Engineer: The target is U44-Liphistoxin-Lsp1a_1, from Liphistius: MKTLFLFLCVLLMIRQHSGAKFCTTSKDCSSQECCVQPDRAADYRQCEELGKPGDYCVLNNTPNKDGVYSGTCPCEQATICRHPCKYCFLPNCEVKENV
The starting antibody Fv is: VH: DVQLVESGGGLVQPGGSRKLSCAASGFSVYSYPMHWVRQAPEMGLEWVAYIGAFTDEIYYGDTVKGRFTISRDNPKNTLFLQMTSLRSEDTAMYYCARSWRYGRSRPPPIEYWGQGTSVTVSS VL: NIMLTQSPSSLAVSAGERVTMSCKSTQSVVNKYNKKNYLAWYQQKPGQSPKLLIYWGSTRDSGVPDRFTGSGSGTDFTLTINSVQPEDLAVYYCHQFYMLPTFGGGTKLEIK

The two are predicted to dock like this:
Amino acid sequence: MKTLFLFLCVLLMIRQHSGAKFCTTSKDCSSQECCVQPDRAADYRQCEELGKPGDYCVLNNTPNKDGVYSGTCPCEQATICRHPCKYCFLPNCEVKENV
Amino acid sequence: DVQLVESGGGLVQPGGSRKLSCAASGFSVYSYPMHWVRQAPEMGLEWVAYIGAFTDEIYYGDTVKGRFTISRDNPKNTLFLQMTSLRSEDTAMYYCARSWRYGRSRPPPIEYWGQGTSVTVSS
Amino acid sequence: NIMLTQSPSSLAVSAGERVTMSCKSTQSVVNKYNKKNYLAWYQQKPGQSPKLLIYWGSTRDSGVPDRFTGSGSGTDFTLTINSVQPEDLAVYYCHQFYMLPTFGGGTKLEIK
Repeated sequence: MKTLFLFLCVLLMIRQHSGAKFCTTSKDCSSQECCVQPDRAADYRQCEELGKPGDYCVLNNTPNKDGVYSGTCPCEQATICRHPCKYCFLPNCEVKENV
Repeated sequence: DVQLVESGGGLVQPGGSRKLSCAASGFSVYSYPMHWVRQAPEMGLEWVAYIGAFTDEIYYGDTVKGRFTISRDNPKNTLFLQMTSLRSEDTAMYYCARSWRYGRSRPPPIEYWGQGTSVTVSS
Repeated sequence: NIMLTQSPSSLAVSAGERVTMSCKSTQSVVNKYNKKNYLAWYQQKPGQSPKLLIYWGSTRDSGVPDRFTGSGSGTDFTLTINSVQPEDLAVYYCHQFYMLPTFGGGTKLEIK
């Protein structure tokens, strides 16, 4: 029981570590990523993909002085973060009509 | 371990006020979307309020808008629900709940629930 | 607001039987960009808090047995339990999070 639980936890940690590049600033990430601190309590920062069409986003999401975003990356360049409708629940990345 | 522990329930008279607390551990309440959901004794689940991750974006259910206020104290890692002008139909078990961290699951569904705190509005 | 109507309101089956239950929404819960259904299913066992089973209409949450299957799209959704176990005694709720969150009225499952 404990051994299986520990093994599962290690696999989850390995997967997250393998799937994410640690960063100091967004310059450490690819052009389709940004450097994010995923939790205020986390002591690490990692590269994550920019928001794609339909992804939840934070309105007015700006990085800190080191180019690091809190919680989530901004939307990718072809999109903009806005509410999809007047009564829709949360904002998402929407395709711009004119770039 | 993610834990959510609600407190502050009890008996209150109609028209009264009550502030519920939800102590969180294993994560920062500022870093995840947080909800209050209630369940009256004979009824199903009813969503009450939402506060967004890394923002003060707040939404309320129509039945509580103007009477309830969701808030959080980030240093104490605690979510609150301030209830005023309580009515008998507000009698319910109140759950504190957390959605997933923002990521590729968008928007994230509610995943973690506390055990609830009971509020009874009765003369 | 989007209303969710669940049916049946309750049912009783023997262990090992296949069960289906329905959730219908008054409006589509599909995001036009990512094509995902913003619908989830929750299980609430007696005396317990709700537990997430299915999200995006058909994706099982981690640790949920594969006997639970979510299907459907747009406005019509189904939860299926292929071989009901005694521990599946619960009320099952559908939930949409496309607009202001709402829950269905629930389907109570009893095991004979």
How does it sit?

Analyst: All structures and binding effects here are computed, not measured, and numbering runs sequentially along each chain. Heavy-chain CDR-H1 meets the target's D39 and R40, while CDR-H3 forms salt bridges to its E48 and D55. Light-chain CDR-L1 lies against target G54, and CDR-H2 and CDR-L3 flank target F89.

Engineer: What do heavy-chain R101->K and P107->I do to predicted binding?

Analyst: Neutral. In CDR-H3, the arginine touches target P38, pairs with E48 and hydrogen-bonds to G71's backbone. Lysine pairs with target D39 instead, and isoleucine adds contact with target Y56. Gains and losses may cancel, so the start remains the working design.

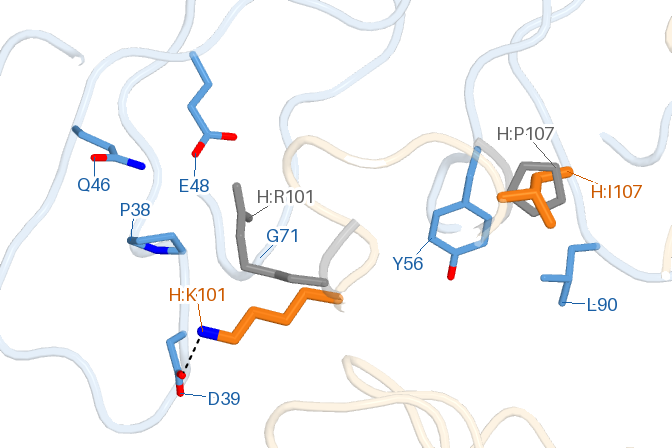
Heavy-chain R101->K and P107->I near target D39, E48 and Y56, with old side chains gray, new ones orange and target residues blue. Dashes in these pictures mark polar contacts in a single prediction; the text follows the consensus of the predictions, so the two can differ.

Engineer: Which way does heavy-chain F54->L shift predicted affinity?

Analyst: Neither way. Leucine keeps this CDR-H2 position against target S70 and G71 and adds V58, although heavy-chain R106 loses its salt bridge to target D55. An aromatic ring seems dispensable here. The mutation isn't kept.

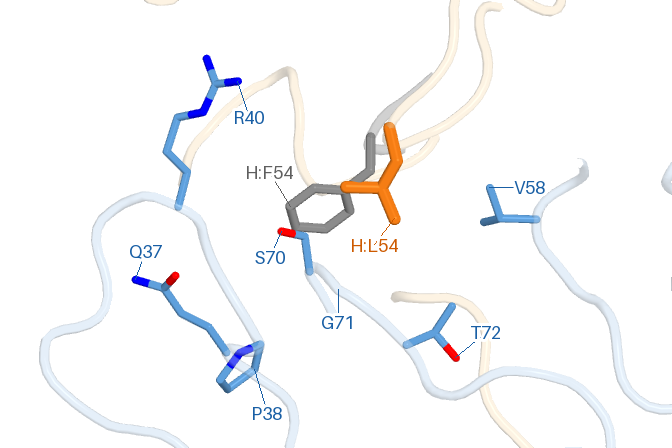
Heavy-chain F54->L beside target V58, S70 and G71.

Engineer: Does heavy-chain F54->L with light-chain M99->K outperform the working design?

Analyst: No, they are predicted to perform alike. Leucine sits as before, and in CDR-L3 lysine rests on target C88 where methionine met Y87. Heavy-chain R104 also approaches the like-charged target K52, with no evident net cost. Both mutations are set aside.

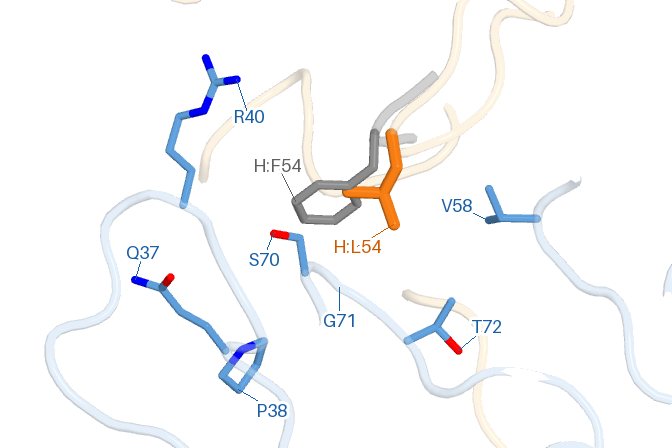
Heavy-chain F54->L among target V58, S70 and G71.

Engineer: What's the expected effect of light-chain N31->L and F97->Y on binding?

Analyst: Neutral. Leucine in CDR-L1 trades a hydrogen bond to target N92 for nonpolar contact with G54 and P84, plausibly an even exchange. Tyrosine, like the phenylalanine it replaces, only grazes target F89, now brushing Y56 too. Neither is kept.

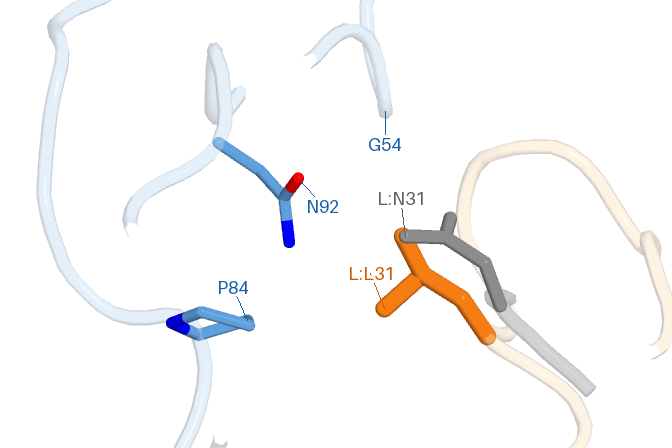
Light-chain N31->L near target G54, P84 and N92.

Engineer: Predict the direction of affinity with light-chain Y98->R and L100->S.

Analyst: Likely unchanged. Arginine gives up tyrosine's contact with target C88 and its backbone hydrogen bond to F89, while position 100 stays marginal. Heavy-chain W47 now meets target F89, which may compensate. The working design stands.

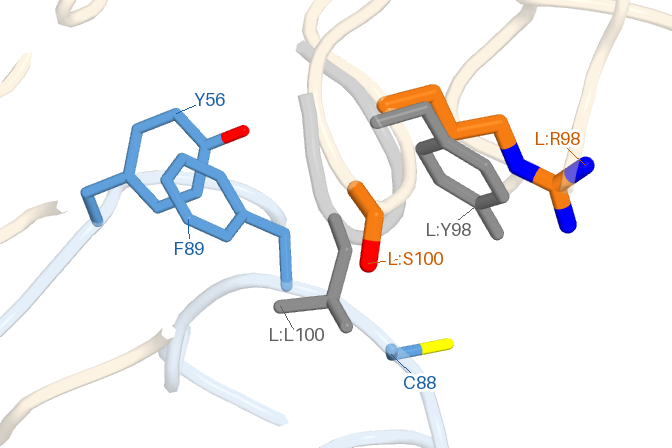
Light-chain Y98->R and L100->S near target Y56, C88 and F89.

Engineer: Do heavy-chain E57->L and R106->K beat the working design?

Analyst: No, predicted binding is similar, so neither stays. Leucine cannot make glutamate's hydrogen bond to target H83, and lysine only skims target D55, where arginine formed a salt bridge. New contacts, including heavy-chain Y102 on target L90, may offset these losses.

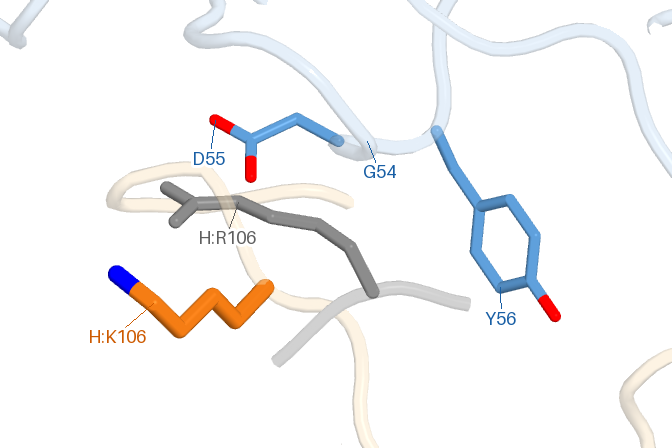
Heavy-chain R106->K beside target D55 and Y56.

Engineer: How do heavy-chain Y32->H and light-chain P101->I affect predicted binding?

Analyst: Negatively, and the candidate is dropped. Histidine loses tyrosine's faint touch on target D39, while isoleucine meets target F89 as proline does. Links to target D55 and N92 disappear, but they also vanish in neutral candidates. Proline's rigidity may support CDR-L3, though neither mutation is isolated.

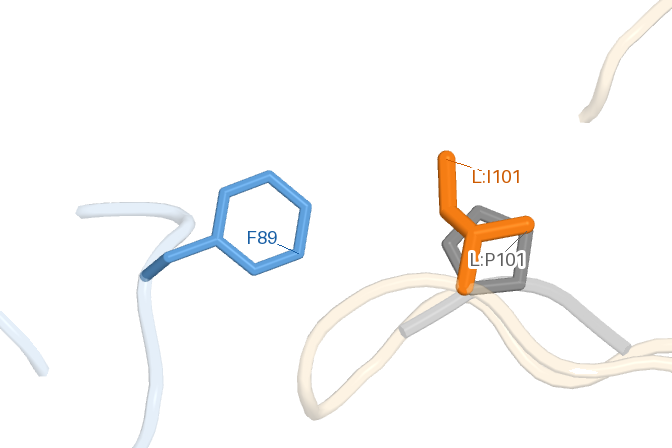
Light-chain P101->I against target F89.

Engineer: Where does affinity go with heavy-chain Y30->D and P33->N?

Analyst: Upward, by prediction. Tyrosine simply lies against target R40, whereas aspartate adds a salt bridge. Asparagine brushes target L90, where proline had no steady contact, and heavy-chain S28 takes over hydrogen bonding to target D39 from heavy-chain S31. Charge pairing is a plausible cause, but these CDR-H1 mutations come together. Both enter the working design.

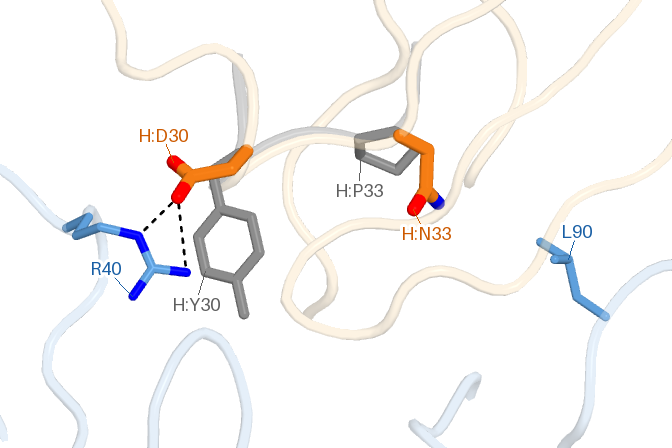
Heavy-chain Y30->D and P33->N with target R40 and L90.

Engineer: Does heavy-chain I110->K outperform that design?

Analyst: Yes, it is predicted to, and it is carried forward. Neither side chain at this CDR-H3 position steadily touches the target. Heavy-chain R101 swaps its salt bridge with target E48 for a hydrogen bond to P38's backbone, and heavy-chain F54 and Y102 reach target D39 and L90, respectively. I infer an indirect effect, perhaps on loop shape.

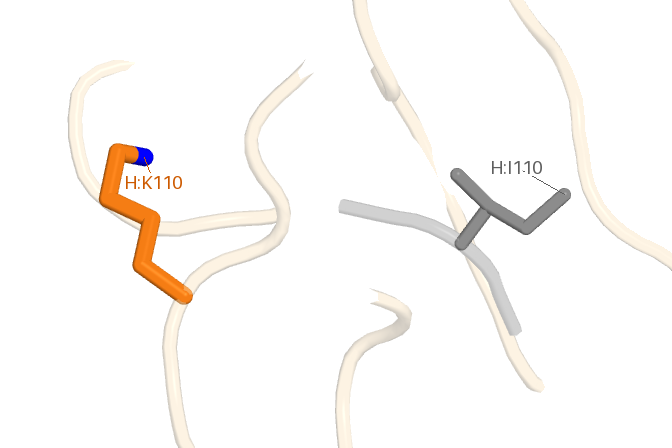
Heavy-chain I110->K, with the old binder laid onto the new pose and no target residue close enough to draw.

Engineer: What's the predicted effect of heavy-chain R104->Y and light-chain N31->S?

Analyst: Neutral. The arginine hydrogen-bonds to target T72 and the backbone of E49, Y56 and C73, whereas tyrosine keeps only the contact with D55. Serine loses the bond to target N92. The contacts don't explain why this costs so little. Neither mutation is adopted.

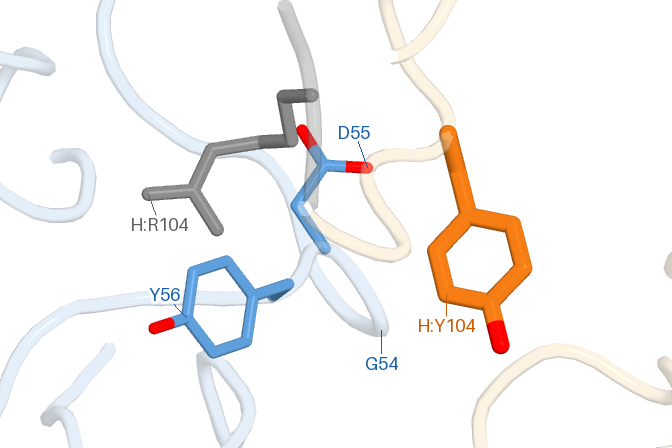
Heavy-chain R104->Y near target D55 and Y56, with the old binder laid onto the new pose.

Engineer: Which way do heavy-chain F54->M and light-chain P101->K move affinity?

Analyst: It likely drops, so both are discarded. Phenylalanine now spans target D39, R40, S70 and G71, but methionine retains only S70. Lysine still meets target F89, yet heavy-chain H35 and light-chain F97 lose hold of it. A charge beside that nonpolar ring may be unwelcome, though either mutation could be responsible.

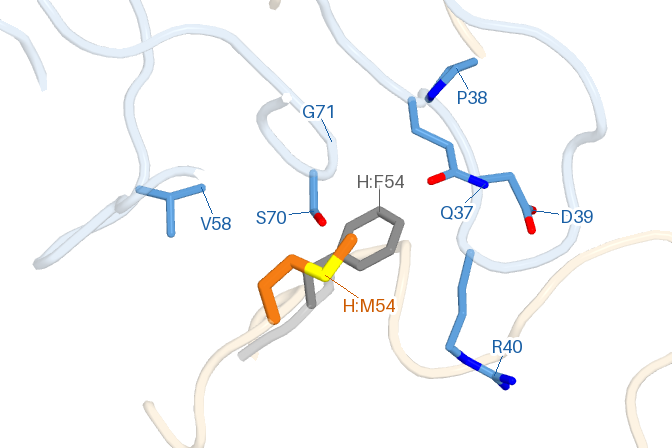
Heavy-chain F54->M near target D39, R40, S70 and G71.

Engineer: Do heavy-chain Y102->H and light-chain P101->S outperform the working design?

Analyst: No, they are predicted to underperform and aren't kept. Tyrosine in CDR-H3 lies against target Y56, F89 and L90, while the smaller, more polar histidine only grazes P38 and Y56. Serine stays on target F89. Lost hydrophobic contact could explain the drop, but so could replacing the proline.

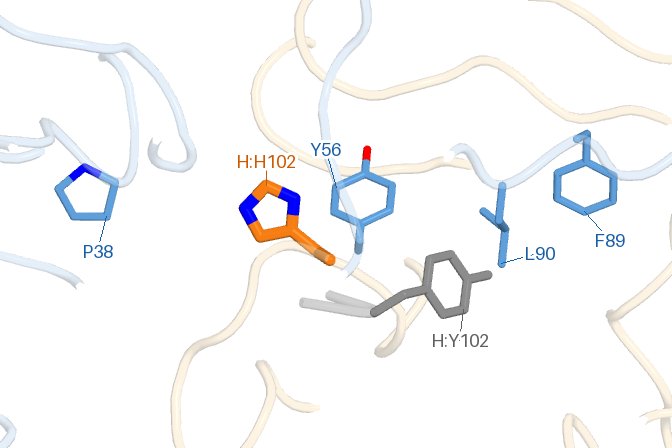
Heavy-chain Y102->H among target P38, Y56, F89 and L90.

Engineer: What does heavy-chain F54->L do to binding in the current working design?

Analyst: The prediction is neutral, so phenylalanine stays. Leucine retains only target S70, while heavy-chain S28 and N33 gain contacts with target R40 and Y56, respectively. Methionine shed the same contacts, which hints that light-chain P101->K drove that earlier decline.

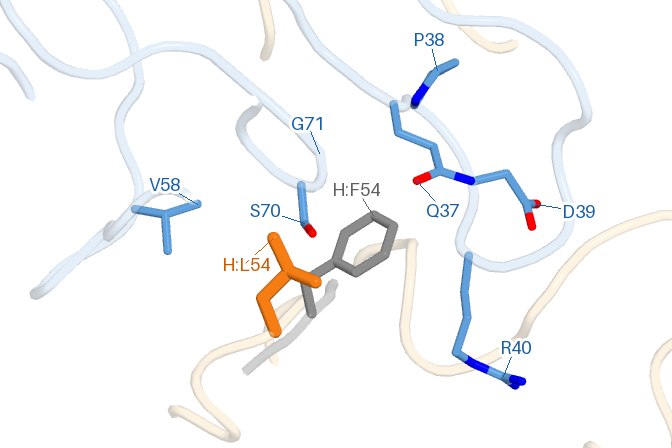
Heavy-chain F54->L near target R40, S70 and G71.

Engineer: Predict the shift in affinity from heavy-chain S31->G and light-chain Y98->T.

Analyst: Likely downward, and neither is retained. Glycine loses serine's hydrogen bond to the backbone of target R40 and only skims D39. Threonine preserves the backbone bond to target F89 but leaves C88. Since an earlier candidate tolerated losing that tyrosine, I tentatively suspect the glycine.

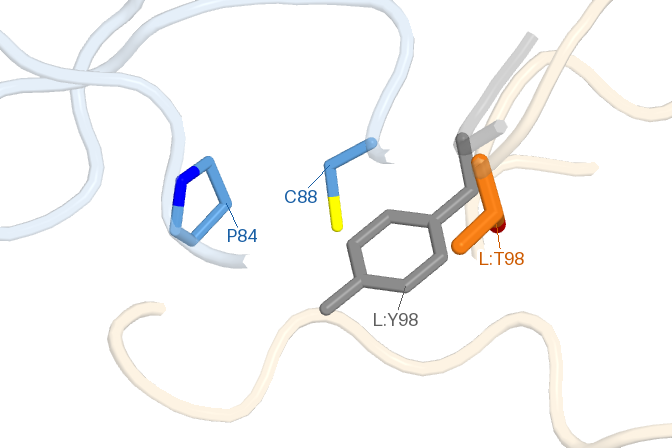
Light-chain Y98->T near target P84 and C88.

Engineer: Do heavy-chain S31->W and F54->Y beat the working design?

Analyst: Yes, in the prediction, and both are carried forward. Serine meets just target D39 and R40, whereas tryptophan's broad ring covers Q37 through R40 and S70. Tyrosine gives up target D39, R40 and G71, but rests on V58 and S70 and hydrogen-bonds to S70's backbone, plausibly through its hydroxyl. The rings seem to divide this surface between them, though their separate contributions are unknown.

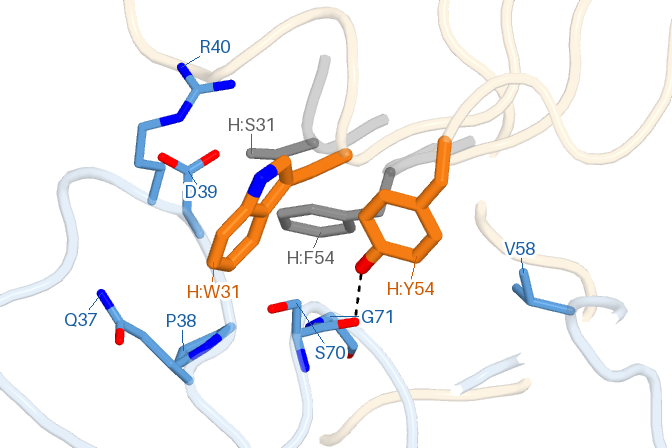
Heavy-chain S31->W and F54->Y by target Q37 through R40, V58 and S70.

Engineer: What's the predicted effect of heavy-chain Y32->F?

Analyst: Neutral. Tyrosine only brushes target P38 and D39, and phenylalanine brushes D39, so the hydroxyl apparently adds little. The working design is unchanged.

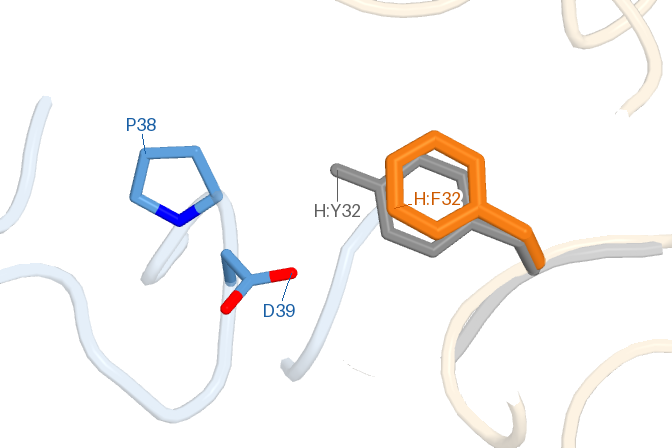
Heavy-chain Y32->F near target P38 and D39.

Engineer: Which design comes out best?

Analyst: The one with heavy-chain Y30->D, S31->W, P33->N, F54->Y and I110->K and the original light chain. It is predicted to bind far better than the start, with a confidently modelled interface: VH: DVQLVESGGGLVQPGGSRKLSCAASGFSVDWYNMHWVRQAPEMGLEWVAYIGAYTDEIYYGDTVKGRFTISRDNPKNTLFLQMTSLRSEDTAMYYCARSWRYGRSRPPPKEYWGQGTSVTVSS VL: NIMLTQSPSSLAVSAGERVTMSCKSTQSVVNKYNKKNYLAWYQQKPGQSPKLLIYWGSTRDSGVPDRFTGSGSGTDFTLTINSVQPEDLAVYYCHQFYMLPTFGGGTKLEIK

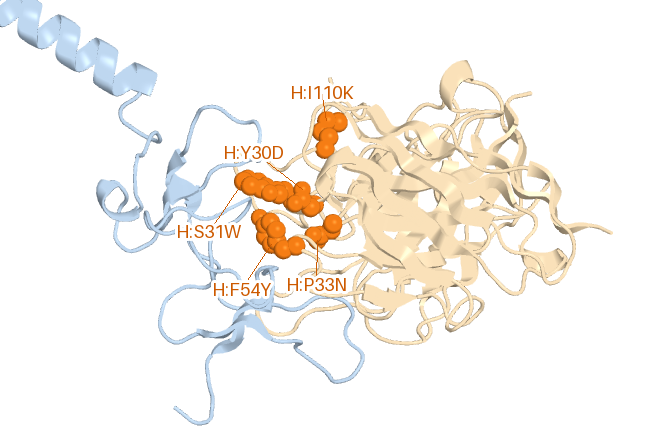
The final complex, with the target pale blue, the binder pale orange and side chains that differ from the start as orange spheres.

Engineer: So what does this target want from a binder?

Analyst: The predictions favor an acidic residue at heavy-chain 30 facing target R40, a broad aromatic at 31 across target Q37 through R40, and tyrosine at 54 by target V58 and S70. Heavy-chain N33 supplies a hydrogen bond to target Y56. Those four arrive in pairs, whereas lysine at heavy-chain 110 helps on its own, apparently indirectly.

They also favor keeping nonpolar contact around target Y56, F89 and L90, from heavy-chain Y50, Y59 and Y102 and light-chain F97 and P101. Salt bridges to target E48 and D55 appear dispensable. Avoid replacing light-chain P101, since every candidate that does so fares worse, though always alongside another mutation. Glycine at heavy-chain 31 and histidine at heavy-chain 32 or 102 warrant similar caution.